A leucine on a surface loop lies at the heart of the site studied here, on the small subunit of an aerobic-type carbon monoxide dehydrogenase (CoxS/CutS family) from Actinomycetes. The binder is a 74-residue minibinder with two helices joined by a loop. All structures and binding outcomes are computed predictions, not measurements.

Target: MHDGHTACKTVVVNGIDHTIAASDARTLLDYLRDELHLTGAKHGCDRGECGACAVLVDGRAKPSCLTLTANIQGEVTTIEGLAEDITDIRAAFADLGAFQCGYCTPGQLVAAEACLRAGKADSDTSIRFEMQGNVCRCTGYSQIMAAITRVANERHRREHQ

Starting binder: GDDDEEDEEYEREFLRIRRKRVLEYIKDLAEQLRRAMQNPDFTPSQKRRARRFAQRQLRRQFRRLRRLERRLRQ

Each mutant is built on the running best, initially the starting binder, and compared with it. Changes always refer to binder residues.

The first mutant carries F14L, D28E and L29V in helix 1. F14 rests on target Y141, D28 has no stable partner, and L29 grazes target L66. These changes are predicted to be strongly detrimental to binding. E28 forms a salt bridge with target K62 and V29 meets L66, but L14 only skims target R137. Binder Q32 and F53 also lose contacts with L66, suggesting a disturbed central fit.

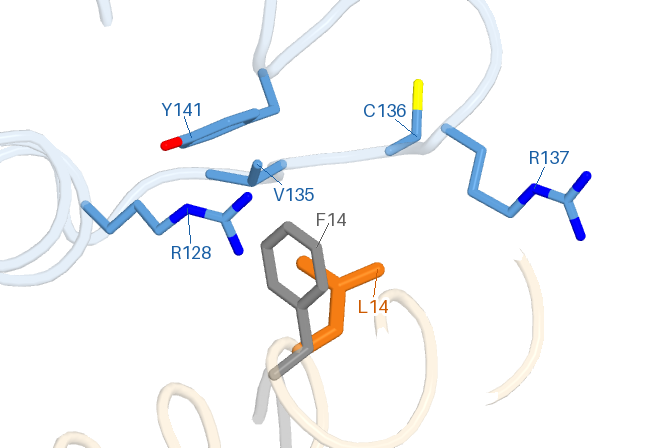
F14L near target R137 and Y141, with the old side chain gray, the new one orange and target residues blue. Only one of the repeated predictions is pictured each time, with dashes for its possible hydrogen bonds; some don't hold up in repeat predictions, and the text doesn't count them.

Next come K20I, Y25T and Q61E. K20 lies against target F129, Y25 covers target G48, P63 and L66, and Q61 hydrogen-bonds to the target's R47 backbone. This mutant is predicted to be a much weaker binder than the running best. No reliable pose emerges, so the cause is unresolved.

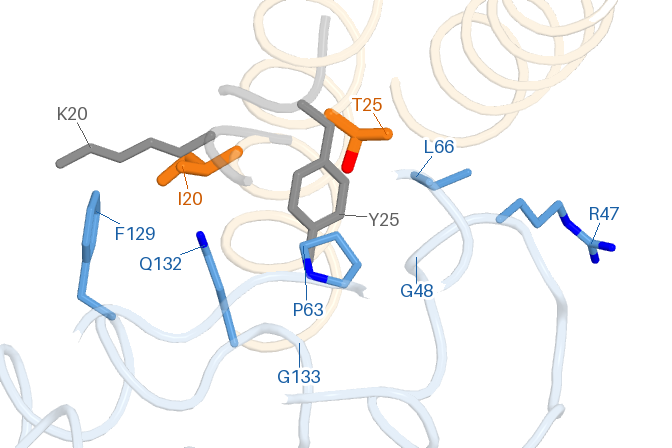
Y25T and K20I with target G48, P63, L66 and F129.

Y25T reappears with Y10D, F53Y and R64N. Y10 leans on target R128, F53 on target T27, L66 and L68, and R64 on target E49 while bonding to the R47 backbone. For binding, the set is computed to be highly detrimental. Y53 hydrogen-bonds to the target's C65 backbone, but D10, T25 and N64 make little or no contact. The shorter side chains probably surrender too much surface.

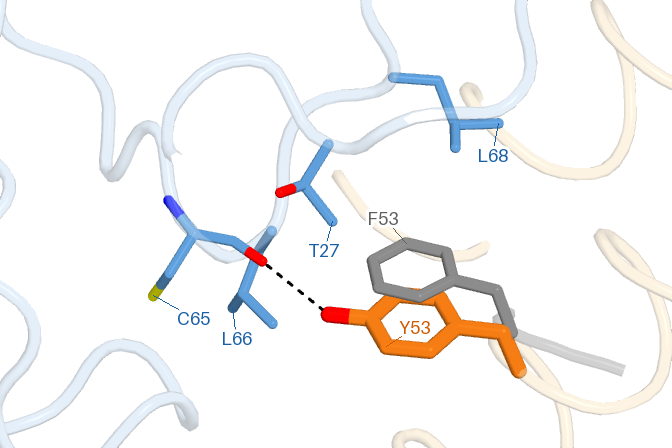
F53Y among target T27, C65, L66 and L68.

Another mutant combines F14K, R18D and Q57V. F14 touches target Y141, R18 brushes target N134, and Q57 bonds to the target's D46 backbone while touching L66. Its predicted grip is far looser than before. The pose is too uncertain to interpret, although valine cannot offer a side-chain hydrogen bond.

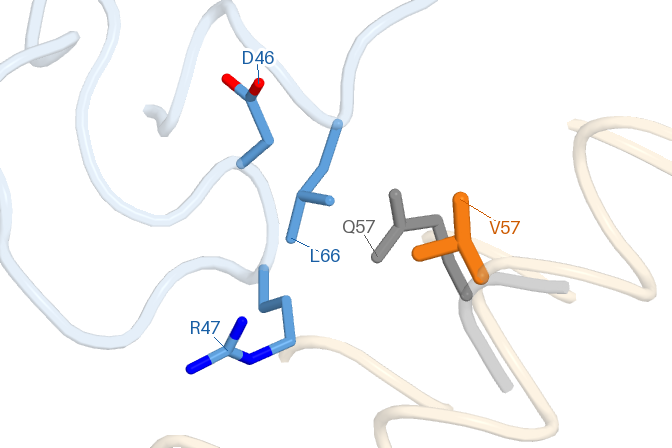
Q57V beside target D46, R47 and L66.

F14M, R21H and Q46L replace the ring on target Y141, an arginine skimming target F129, Q132 and G133, and a hydrogen bond to target S23. With these changes, the target is expected to find an essentially unchanged partner. M14 meets target R128, H21 lies on F129 and Q132 and bonds to the F129 backbone, and L46 covers target S23 and A25. Gains plausibly offset losses, and the starting binder stays.

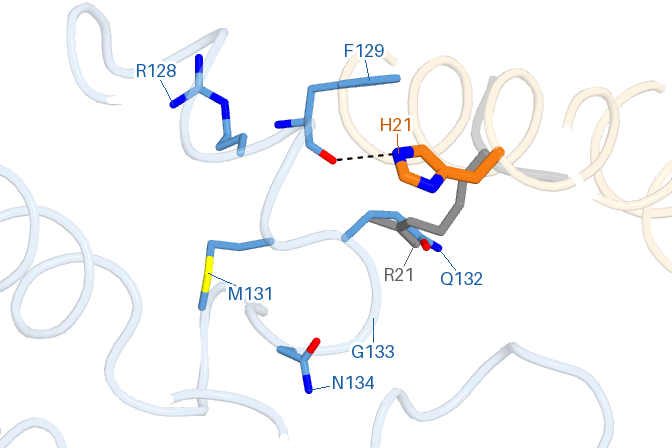
R21H near target F129, Q132 and G133.

Y10E, A36Q, Q57N and R64H follow. Y10 contacts target R128, A36 grazes target N71, and Q57 and R64 bond to the backbone of target D46 and R47, respectively. The changes are predicted to be detrimental to binding. E10 has no partner, Q36 reaches target L68, N57 keeps target L66, and H64 bonds to target E49. Both backbone bonds disappear, perhaps because the shorter side chains cannot reach.

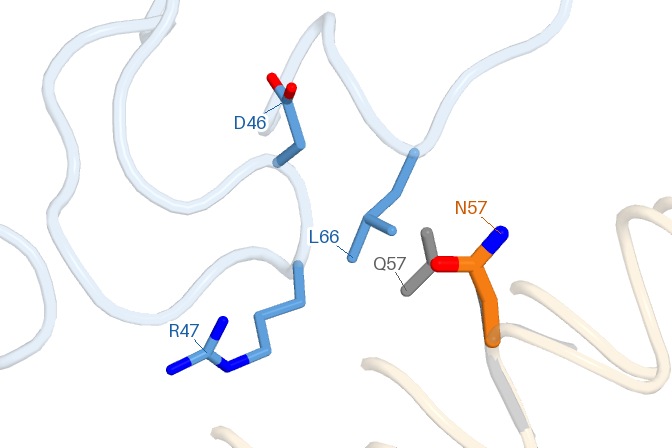
Q57N beside target D46, R47 and L66.

The next mutant has I17L and R21K in helix 1 and F42M in the loop. I17 sits on target R128 and F129, R21 skims the same region, and F42 touches target S23 and A70. It is predicted to be a stronger binder and becomes the running best. L17 adds target Q132, and K21 settles on F129 and Q132, while M42 keeps only S23. Closer packing against this target helix is a likely reason.

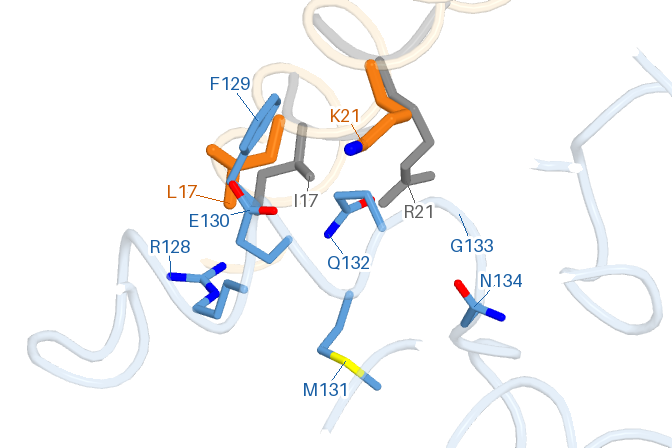
R21K and I17L against target R128, F129 and Q132.

R35M, Q46E and L65V are then introduced. R35 lies on target N71 and bonds to target Q73, Q46 bonds to target S23, and L65 has no lasting target contact. For binding, the combination is computed to be beneficial, and it is carried forward. M35 retains N71, E46 retains the S23 bond, and V65 stays clear. Binder R64 gains a bond to the target's G48 backbone, but the contacts do not clearly explain the improvement.

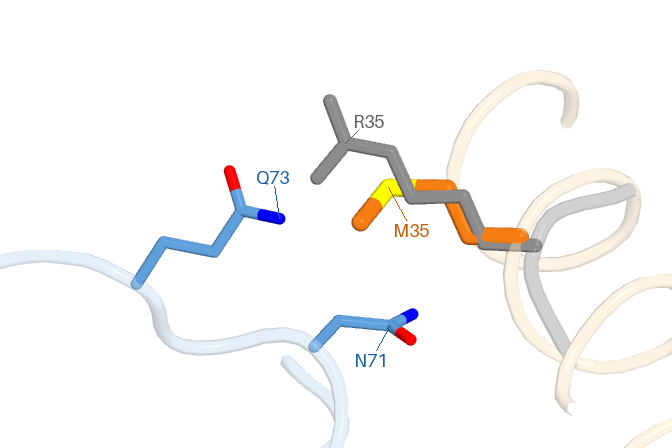
R35M beside target N71 and Q73.

Y10R, K21E, M42L and F53M alter residues resting on target R128, on F129 and Q132, on S23, and on T27, L66 and L68, respectively. The modelled grip is much looser than before, with no dependable pose. Repulsion between binder R10 and target R128, or loss of the ring at 53, could contribute.

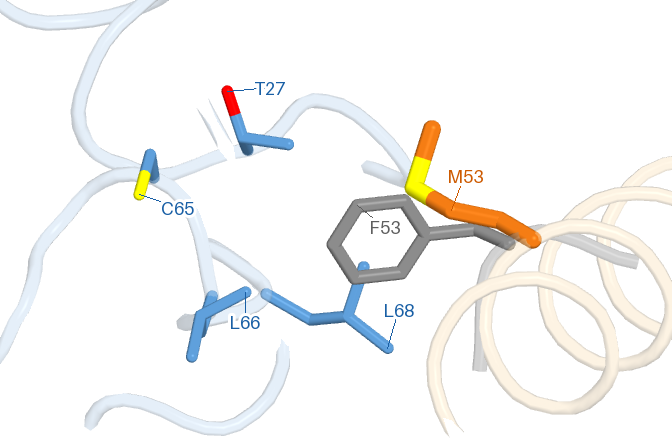
F53M overlaid on the earlier design's pose, with target T27, L66 and L68.

A further mutant joins R18Y, L29F, E46K and Q61W. In the running best, R18 bonds to target Q132, E46 to target S23 and Q61 to the target's R47 backbone, while L29 grazes target L66. The target is expected to find this a far looser partner. No convincing complex is predicted, and the added aromatic bulk is only one possible cause.

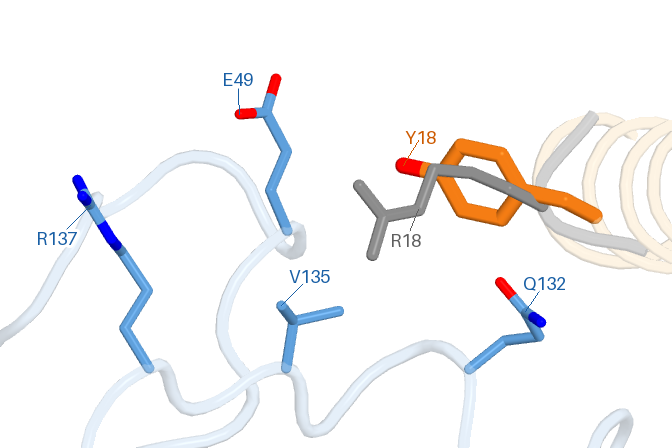
R18Y near target Q132, V135 and R137.

Y10D, R18K, M35A and D41N affect contacts with target R128, Q132, N71, and A7 and A22, respectively. They are predicted to be neutral for binding and are not retained. K18 bonds to the Q132 backbone and N41 keeps its neighbors, while D10 loses contact and A35 nearly does. The packing at binder positions 10 and 35 therefore seems dispensable.

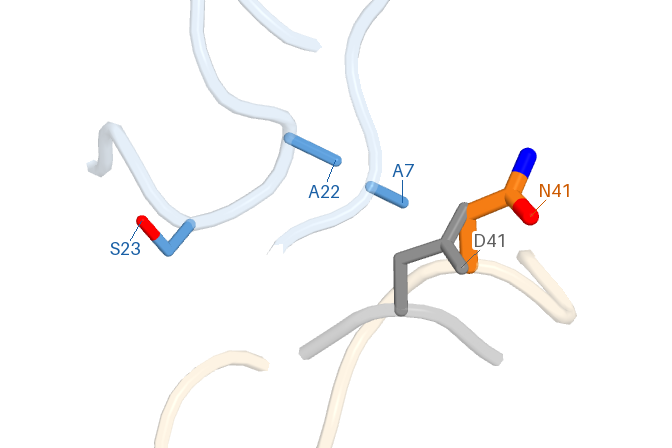
D41N beside target A7, A22 and S23.

Next are Y10L, E13K, L29T and N39S. Y10 touches target R128, E13 forms a salt bridge with it, L29 skims target L66, and N39 bonds to the target's A22 backbone. This mutant is predicted to bind much more weakly than the running best. L10 only brushes R128, and the other new residues make no stable contact. Because losing Y10 was tolerated before, the charge reversal and the missing loop bond are likelier causes.

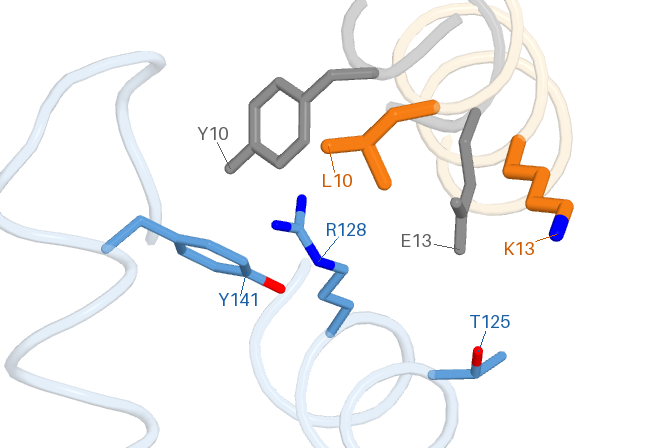
E13K and Y10L near target T125 and R128.

A36T, D41A, F53W and A54L come together. A36 grazes target L68 and N71, D41 touches target A7 and A22, F53 covers target T27, L66 and L68, and A54 has no partner. For binding, the set is predicted to be beneficial, and it becomes the running best. W53 covers the same patch, L54 joins it on L68, and A41 meets A22 and target S23. Both T36 and binder Q32 gain hydrogen bonds to N71. These bonds and fuller burial of the target leucines probably outweigh the bonds lost by binder E46 and Q57.

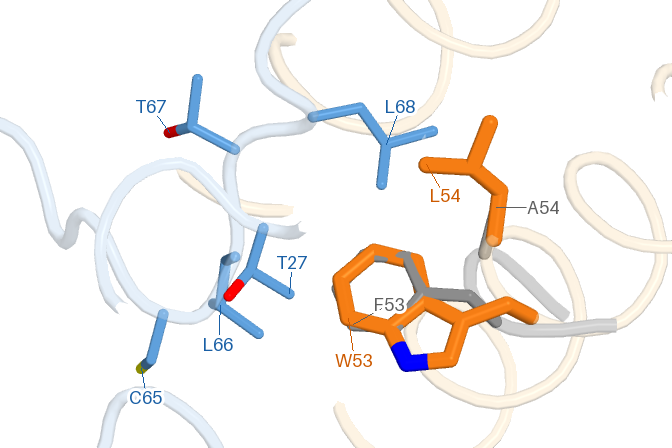
F53W and A54L against target T27, L66 and L68.

L29V, A41W and R60H follow. L29 brushes target L66, A41 touches target A22 and S23, and R60 sits near the like-charged target R47. The predicted grip is about the same as before, so the running best stands. V29 still brushes L66, W41 reaches target A7 and A22, and H60 lies on R47 and bonds to target E49. These positions appear permissive.

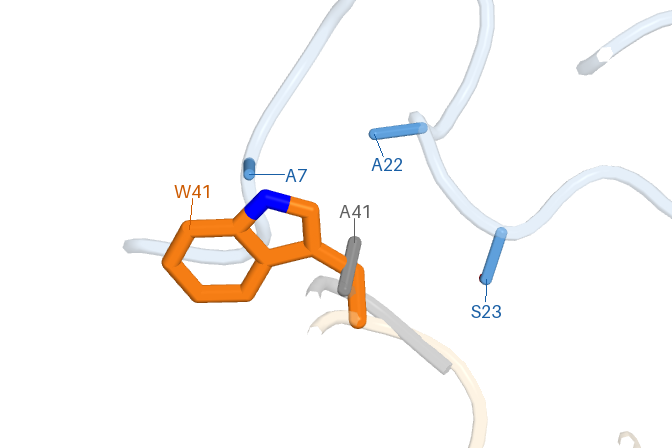
A41W beside target A7, A22 and S23.

Another mutant carries R18K, Q32K, A41G and M42L. R18 bonds to target Q132, and Q32 to target N71 and the backbone of L66 and L68, while A41 and M42 touch target S23. The target is expected to find it a much looser partner, and no trustworthy pose results. Q32K is a leading suspect, since lysine cannot both donate and accept hydrogen bonds as an amide does.

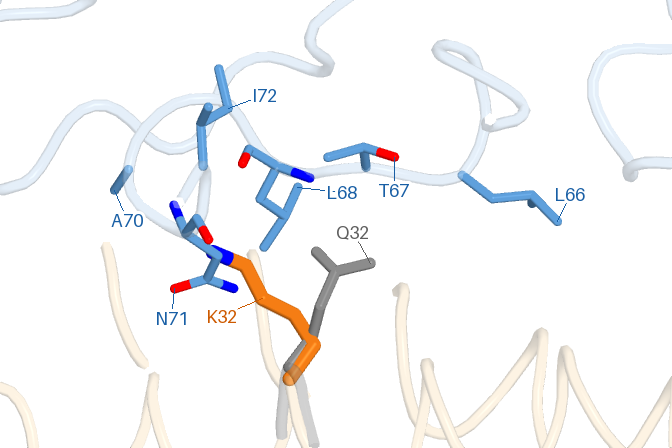
Q32K overlaid on the earlier design's pose, with target L66, L68 and N71.

R18K is also combined with Q32M and L54W, replacing the bond to target Q132, the same glutamine network, and a leucine on target L68. These changes are predicted to be strongly detrimental to binding. K18 still touches Q132 and W54 spans target L66 and L68, but M32 makes only glancing contact, and binder T36 loses its bond to target N71. With R18K tolerated earlier, the lost network is the likeliest cause, though crowding by W54 remains possible.

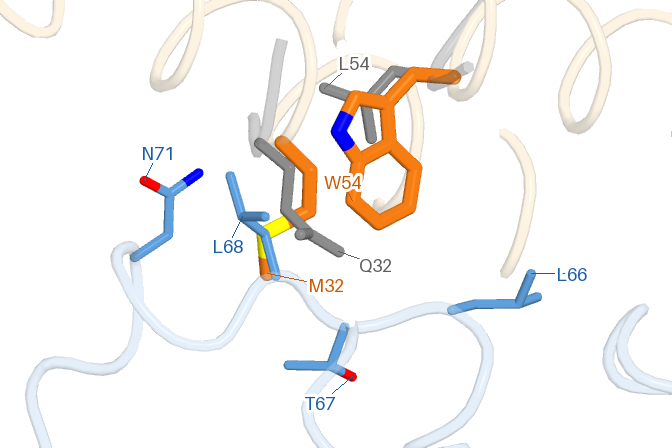
Q32M and L54W near target L66, T67, L68 and N71.

F14W, Y25I and R60K replace residues lying on target Q132, on target G48 and P63, and near target R47, respectively. This mutant is predicted to bind about as well as the running best and is not kept. W14 spreads over target R128, Q132, V135 and Y141, while I25 keeps only G48 and K60 has no contact. Wider coverage at 14 may balance the loss at 25.

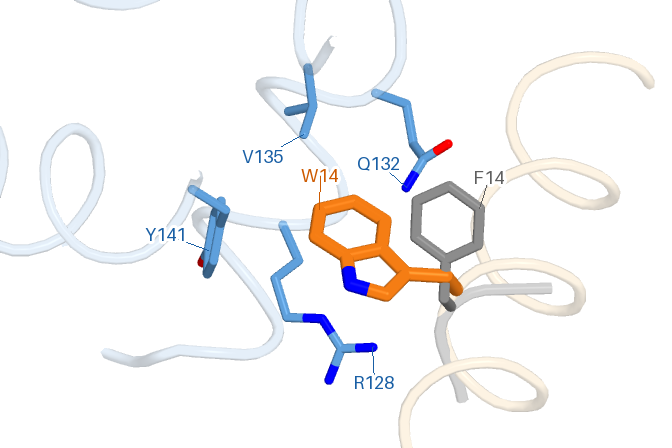
F14W among target R128, Q132, V135 and Y141.

The best design overall carries I17L, R21K, R35M, A36T, D41A, F42M, Q46E, F53W, A54L and L65V. Its modelled interface is confident, and it is predicted to bind far better than the starting binder.

Final binder: GDDDEEDEEYEREFLRLRRKKVLEYIKDLAEQLRMTMQNPAMTPSEKRRARRWLQRQLRRQFRRVRRLERRLRQ

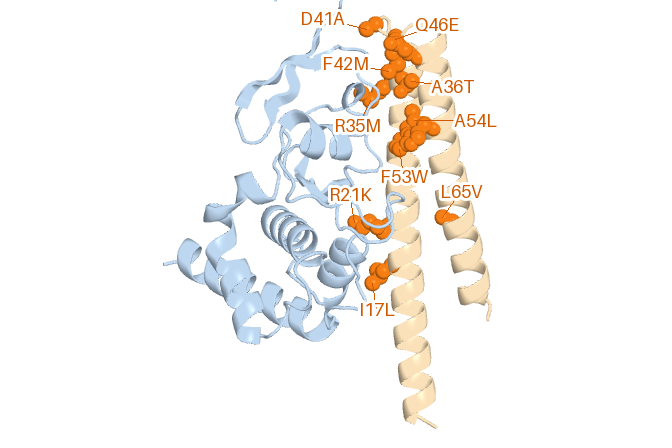
The final complex, with the target pale blue, the binder pale orange and side chains that differ from the start as orange spheres.

Although no change is tested alone, the predictions favor a binder centered on target L66, L68 and N71. Binder position 32 suits glutamine, which bonds to backbone and side chain there, supported by threonine at 36. A large aromatic at 53 and leucine at 54 cover the target leucines. Target R128, F129 and Q132 suit leucine at binder position 17, lysine at 21 and a nearby glutamate at 13. Long polar side chains at binder positions 61 and 64 reach the backbone of target R47 and G48, and asparagine at 39 holds that of target A22. Binder positions 10, 41 and 60 allow more variety.

The predictions disfavor replacing binder Q32, placing new positive charge beside target R128, shrinking binder position 25 to threonine, and giving up side chains that bond to the target's backbone without a compensating gain.